The target is [ribosomal protein bS18]-alanine N-acetyltransferase from Acidobacteriota, possibly just one domain of it.

Target sequence: MSKPHRIRPIEPAHIAALIELGRETNLSPWAAHDYLSELKDKNSIMLRLETDENRTIGFIVGRLITCADAVAVDAEIYNIAVSPEHQQEGNGQMLFDEFLRHCRERDVRRIWLEVRVSNEQAIAFYVRNSFAVQQLRKDLYRAPAEDGFLMSRTL

Starting minibinder, 78 residues: SKKVDRLRRLLYAIGVKLKDEKAEVDEINPLLLNIMDIIKKINKEEKKEGQKIVEEVEKEFGLEDDAVLQLIMIILKR

Backbone model:
Amino acid sequence: MSKPHRIRPIEPAHIAALIELGRETNLSPWAAHDYLSELKDKNSIMLRLETDENRTIGFIVGRLITCADAVAVDAEIYNIAVSPEHQQEGNGQMLFDEFLRHCRERDVRRIWLEVRVSNEQAIAFYVRNSFAVQQLRKDLYRAPAEDGFLMSRTL
Amino acid sequence: SKKVDRLRRLLYAIGVKLKDEKAEVDEINPLLLNIMDIIKKINKEEKKEGQKIVEEVEKEFGLEDDAVLQLIMIILKR
Repeated sequence: MSKPHRIRPIEPAHIAALIELGRETNLSPWAAHDYLSELKDKNSIMLRLETDENRTIGFIVGRLITCADAVAVDAEIYNIAVSPEHQQEGNGQMLFDEFLRHCRERDVRRIWLEVRVSNEQAIAFYVRNSFAVQQLRKDLYRAPAEDGFLMSRTL
Repeated sequence: SKKVDRLRRLLYAIGVKLKDEKAEVDEINPLLLNIMDIIKKINKEEKKEGQKIVEEVEKEFGLEDDAVLQLIMIILKR
């Protein structure tokens, strides 16, 4: 029987692991300063998945979108990654479910994301999680250049 | 082929839902997942048949700019 992994907030000490996970999963790269800047934003939701040995094996980064009166109305997912060794074990779902819980606590009405058109696994994951395919956006990504889909779900 | 026949039925079903502006995500997404799953299991010639069926659905329902059908076409063309 496998031991359950835990979800914890991301702290500055974890950024090196996030960069490595991003490289292993071919995310568009964030530098350390991008993660540090995001950690300082009170509207950020930054969560890591760790083993019982405290090894970071996945993460999700997103943020609340607020209106002019500072009320949260939507959220965005910027990055989600699970180490290749731990994929297809429900770990991405665990991260998303906890992100969703944070969003519900803040009365978020809709979550937005963008995804490379080539990333069929991620698209299927979001479709299973009730995201609608909203729009094809030409040349959304660079390195390599690629179209993307805008997707969203209501809460 | 049996898989292409099933793909045709699903493509027309999702076309009906996509034309209906009040159709909900939980009516559309199960059809989309099944379509994506069938496409993984068909060969290159069957994928070309699928592309023609998507074009028929786009024309019949006026969905030439629909993002879901654009996704399906992208997957079929790989």

The site combines a target helix (E120, I123, A124, V127, R128), strands (A132 to L136, F149) and loops (V117, S118, S130, F131). The binder meets it with helices 2 and 4 and its last residue. All structures and binding effects here are computed, not measured.

Each candidate is made from, and compared with, the template, meaning the best design so far. Mutations are always in the binder, and the residues they contact are the target's.

## Candidate 1

Binder N29, in helix 2, rests on V127 and hydrogen-bonds to the backbone of V127 and F131. What does N29Q do?

Prediction: It is predicted to weaken binding greatly. No reliable pose emerges, perhaps because the longer side chain misplaces the amide.

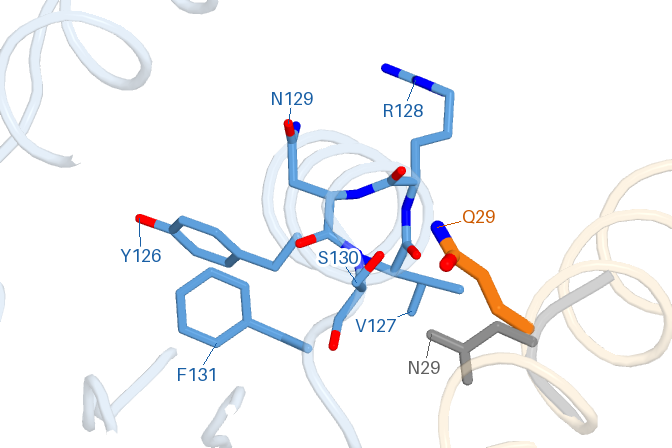
N29Q overlaid on the template's pose near target V127 and F131, with the old side chain gray, the new orange and the target blue. Only one of the repeated predictions is pictured each time, with dashes for its possible hydrogen bonds; the text counts only contacts that most of the models share.

## Candidate 2

Binder Q70, in helix 4, lies against L136. How does Q70L fare?

Prediction: Much weaker binding is expected. Leucine also touches L136, so the contacts leave the loss unexplained.

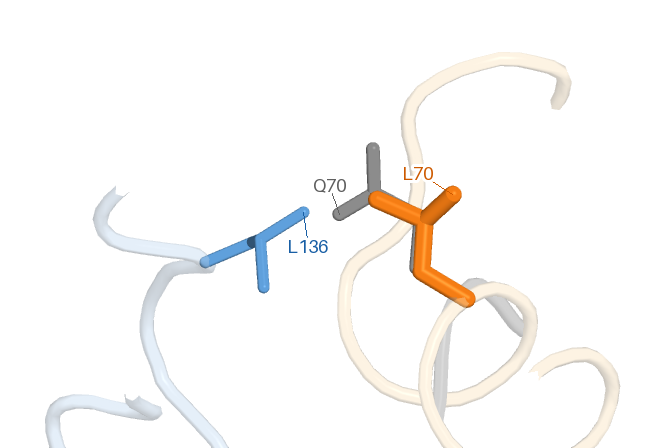
Q70L beside target L136.

## Candidate 3

Binder D66 sits in a loop without lasting target contact. What follows from D66N?

Prediction: Computed binding is essentially unchanged, and the template stays. Asparagine makes no steady contact either.

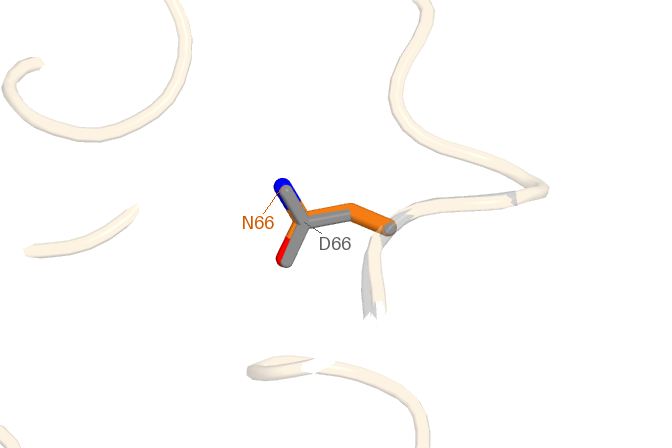
D66N, with no target residue nearby.

## Candidate 4

Binder N29 bonds to the target backbone and I75 touches E120. R78 bonds to V117's backbone, touches S118 and forms a salt bridge with E120. What about N29S/I75V/R78M?

Prediction: The trio is predicted to weaken binding sharply. The pose changes and none of the new residues keeps a contact, though no single mutation can be blamed.

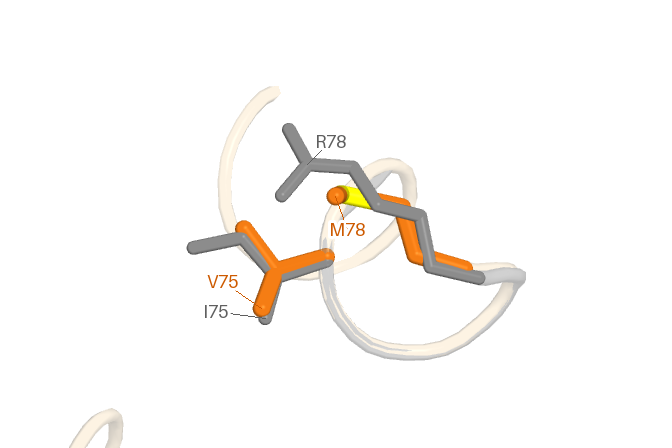
R78M and I75V, with the template overlaid on the new pose.

## Candidate 5

Binder V25 touches S130, A67 meets V133 and Q135, and R78 pairs with E120. What does V25I/A67V/R78D do?

Prediction: Modelled binding is far weaker, with no dependable pose. Repulsion between the aspartate and target E120 may contribute.

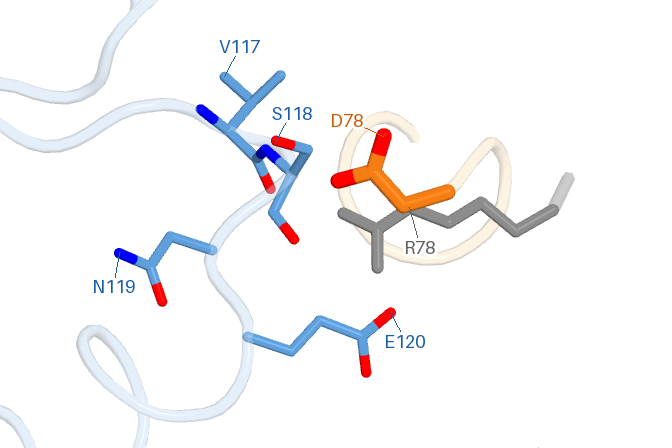
R78D overlaid on the template's pose near target V117, S118 and E120.

## Candidate 6

Binder D5 (helix 1) and I38 (helix 2) lack steady contacts, while Q70 touches L136. How does D5E/I38E/Q70L fare?

Prediction: It is predicted to strengthen binding and becomes the template. L70 still touches L136, neither glutamate engages the target, and binder R78 loses its bond to V117. Since Q70L alone does badly, one or both glutamates probably matter, though the contacts do not show how.

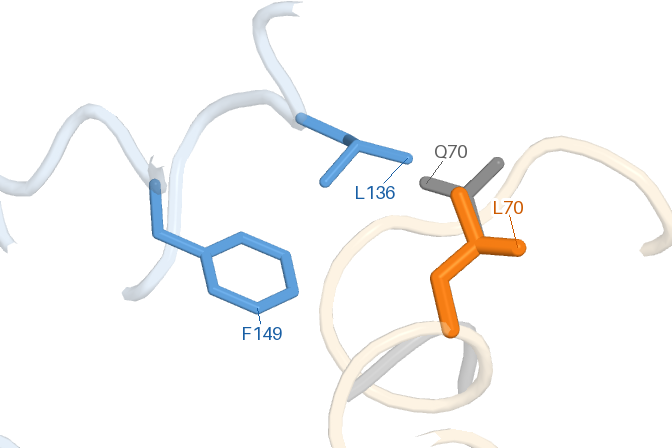
Q70L near target L136 and F149.

## Candidate 7

Binder L33 nestles against A124, V127 and R128, and L71 against I123 and F149. What happens with L33F/L71Y?

Prediction: Binding is expected to weaken greatly. No trustworthy pose is found; the rings may be too bulky for these spaces.

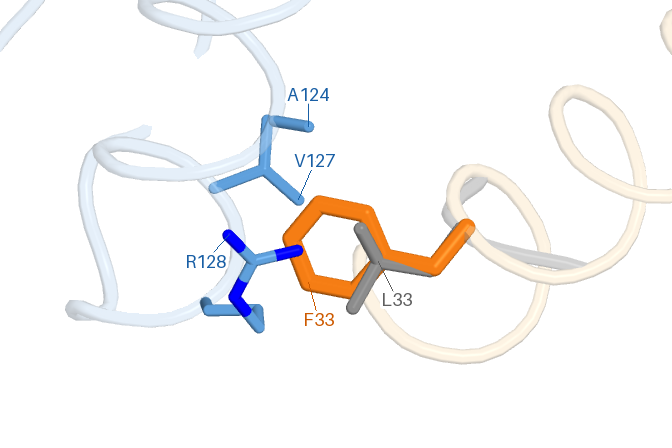
L33F overlaid on the template's pose near target A124, V127 and R128.

## Candidate 8

In helix 4, binder A67 touches V133 and Q135, L71 touches I123 and F149, and I75 touches E120. What about A67E/L71M/I75M?

Prediction: Predicted binding falls steeply. E67 keeps only V133, M71 adds V133, and M75 trades E120 for I123. Together, the longer side chains may fit less snugly.

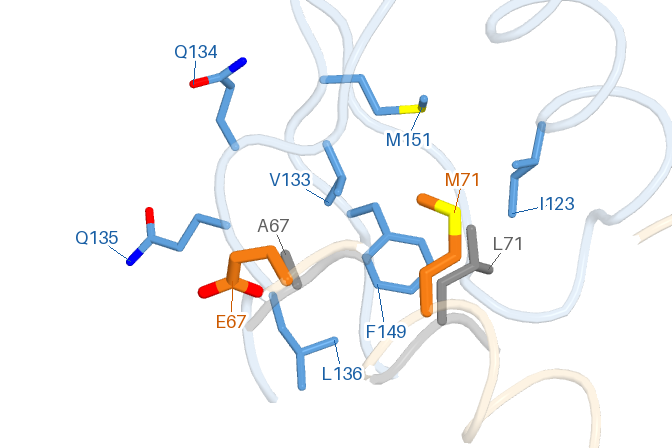
L71M and A67E near target I123, V133, Q135 and F149.

## Candidate 9

Binder L33 covers A124, V127 and R128 on the target helix. What does L33H do?

Prediction: It is predicted to weaken binding severely. The binder adopts another pose, with H33 against target C67. The original patch likely suits an aliphatic side chain better than a polar ring.

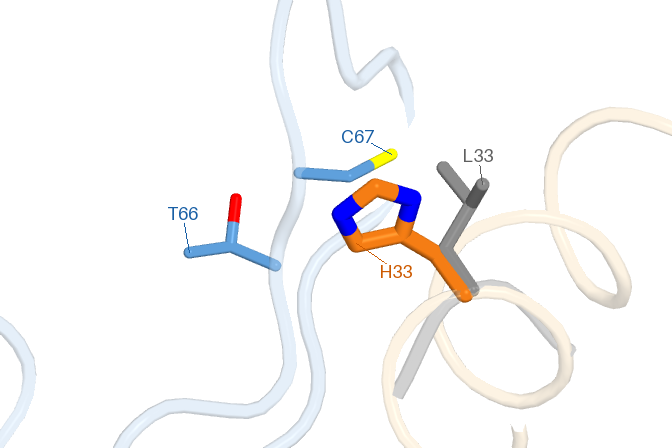
L33H near target T66 and C67, with the template overlaid on the new pose.

## Candidate 10

Binder R78 now bonds to the backbone of S118 and retains its salt bridge with E120. How does R78L fare?

Prediction: Weaker binding is expected. Leucine touches S118 and E120, and binder M36 gains contact with I123, but the hydrogen bond and salt bridge vanish, which probably explains the loss.

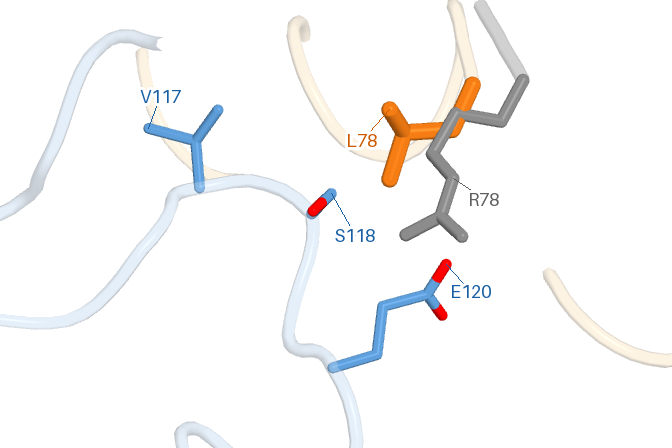
R78L beside target V117, S118 and E120.

## Candidate 11

Binder N34, in helix 2, has no lasting target contact. What follows from N34E?

Prediction: This mutation is predicted to strengthen binding and joins the template. E34 makes no steady contact either, so the benefit may be indirect, through charge or helix stability.

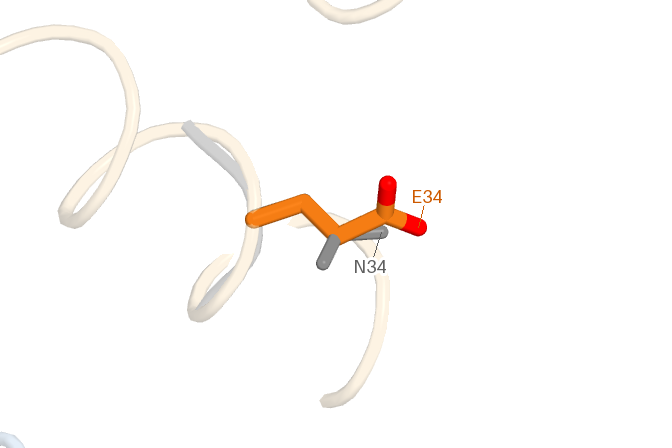
N34E, with no target residue nearby.

## Candidate 12

Binder D26, in helix 2, grazes S130. What does D26P do?

Prediction: Modelled binding holds about level, and the template stays. Proline loses the faint contact, which apparently matters little.

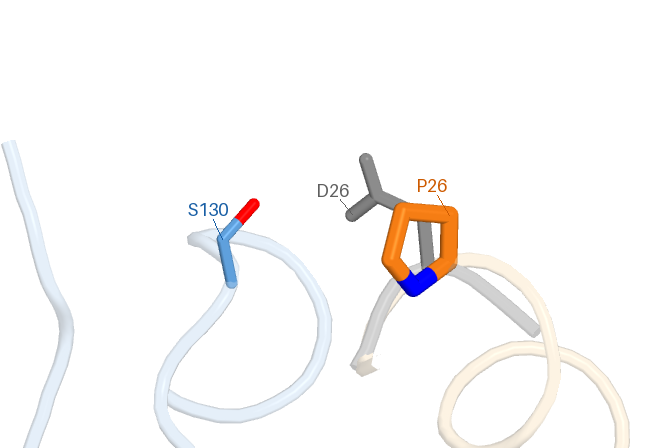
D26P near target S130.

## Candidate 13

Binder L71 sits against I123 and F149. What happens with L71Y alone?

Prediction: It is predicted to weaken binding greatly. Tyrosine reaches the same partners, but its bulk or hydroxyl may be ill suited to this hydrophobic spot.

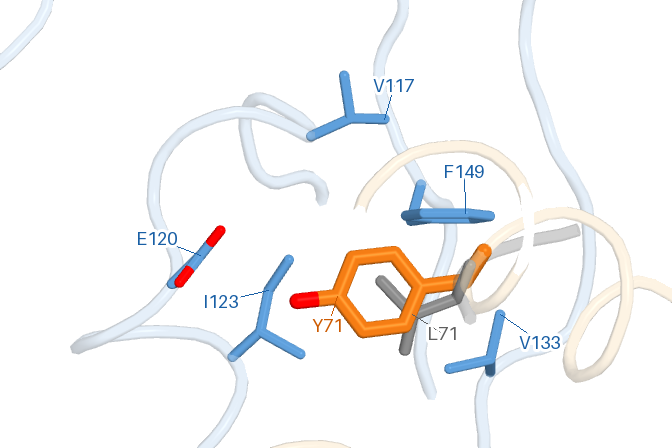
L71Y among target I123, V133 and F149.

## Candidate 14

Binder N29 bonds to V127 and F131, L70 touches L136, and R78 engages S118 and E120. What about N29Y/L70Y/R78K?

Prediction: Far weaker binding is computed, and the pose is uncertain. Losing the N29 amide is one plausible cause.

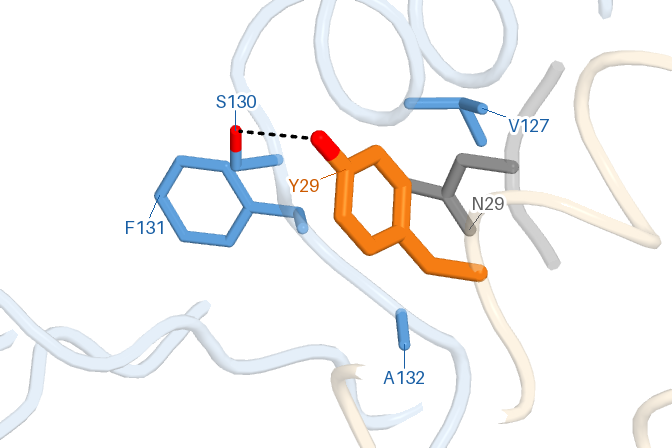
N29Y near target V127, S130, F131 and A132.

## Candidate 15

Binder R6, in helix 1, has no steady contact, and D26 brushes S130. How does R6K/D26E fare?

Prediction: The pair is predicted to strengthen binding and is carried forward. Neither new residue holds a target contact, and binder V25 leaves S130, so the contacts do not explain the gain.

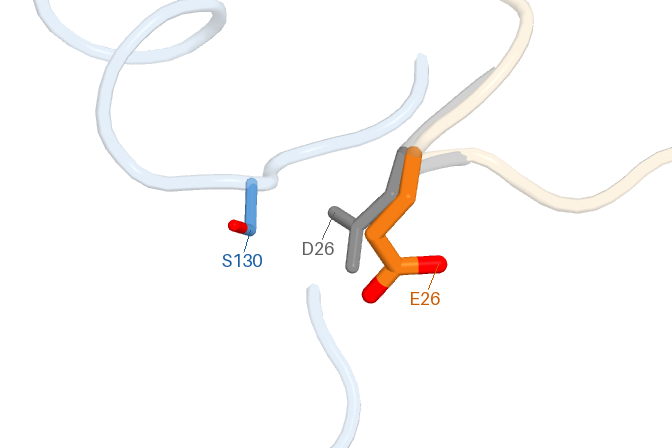
D26E near target S130.

## Candidate 16

Binder N29 bonds to V127 and F131, I75 touches E120, and R78 bonds to V117 again while pairing with E120. What does N29L/I75N/R78L do?

Prediction: Expected binding drops sharply. The binder relocates, with L29 on target I19 and E20, N75 skimming P12 and A13, and L78 skimming A13. Removing the polar anchors probably undermines the original pose.

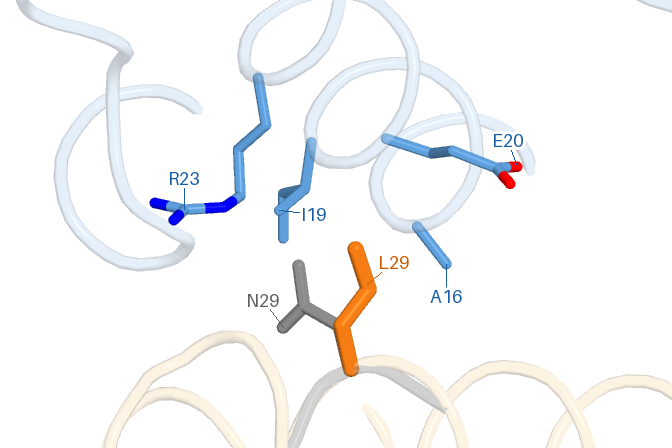
N29L near target I19 and E20, with the template overlaid on the new pose.

## Candidate 17

Binder A67 meets V133 and Q135, I74 meets V117 and F149, and R78 engages V117, S118 and E120. What about A67Y/I74Y/R78Y?

Prediction: The tyrosines are predicted to weaken binding greatly. Y67 adds Q134 and L136, Y74 adds a hydrogen bond to D147, and binder V25 shifts from A132 to S130. Y78 keeps only S118, and its lost salt bridge and backbone bond, perhaps with crowding, may outweigh the additions.

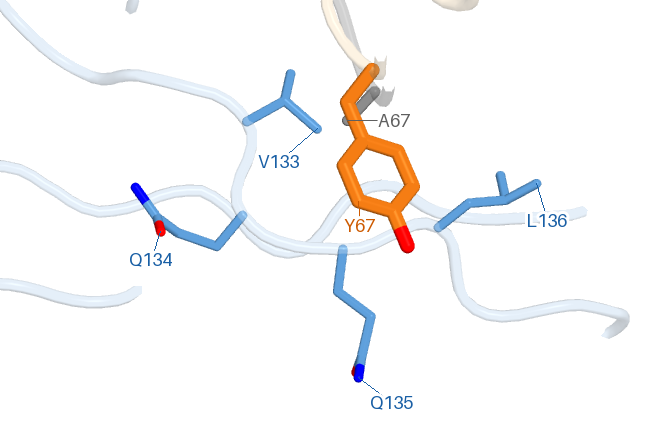
A67Y beside target V133 to L136.

## Candidate 18

Binder A67 lies against V133 and Q135 on a target strand. What does A67R do?

Prediction: Binding is predicted to weaken. Arginine touches V133 and Q134 and bonds to Q134's backbone, but binder L71 trades I123 for V133, and V25 trades A132 for S130. The larger side chain seems to nudge the binder out of place.

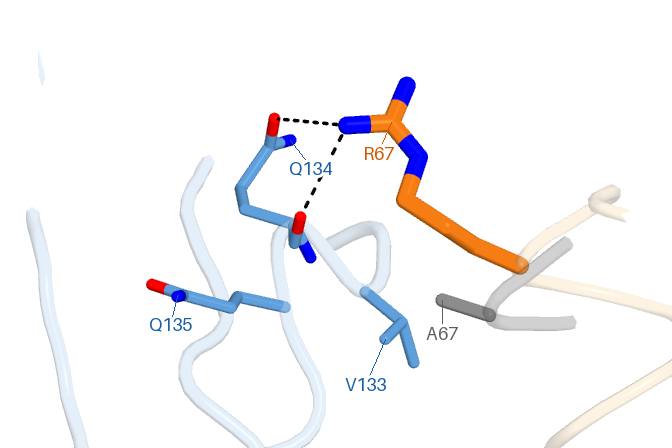
A67R beside target V133, Q134 and Q135.

## What the target favors

The best design is candidate 15, which carries D5E/R6K/D26E/N34E/I38E/Q70L and is predicted to bind far more strongly than the start, in a confidently modelled pose.

Final sequence: SKKVEKLRRLLYAIGVKLKDEKAEVEEINPLLLEIMDEIKKINKEEKKEGQKIVEEVEKEFGLEDDAVLLLIMIILKR

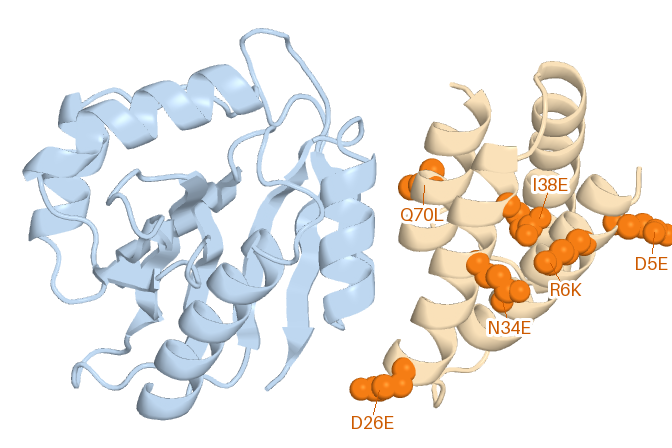
The final complex, with the target pale blue, the binder pale orange and mutated side chains as orange spheres.

The predictions favor two polar anchors on the binder: asparagine at 29 for the backbone of target V127 and F131, and arginine at 78 for target E120 and the neighboring loop backbone. Between them they favor nonaromatic hydrophobic side chains. Binder L32, L33 and M36 cover the target helix, L71 meets I123 and F149, I74 meets V117 and F149, and I75 rests on E120. A small alanine at 67 suits the strand, while leucine at 70, against L136, succeeds only alongside other mutations.

Every predicted gain includes a new glutamate without steady target contact, so such positions are worth exploring, although only N34E shows the benefit in isolation. The predictions argue against replacing either anchor, putting rings at 33 or 71, or enlarging 67, even when the new side chain adds contacts.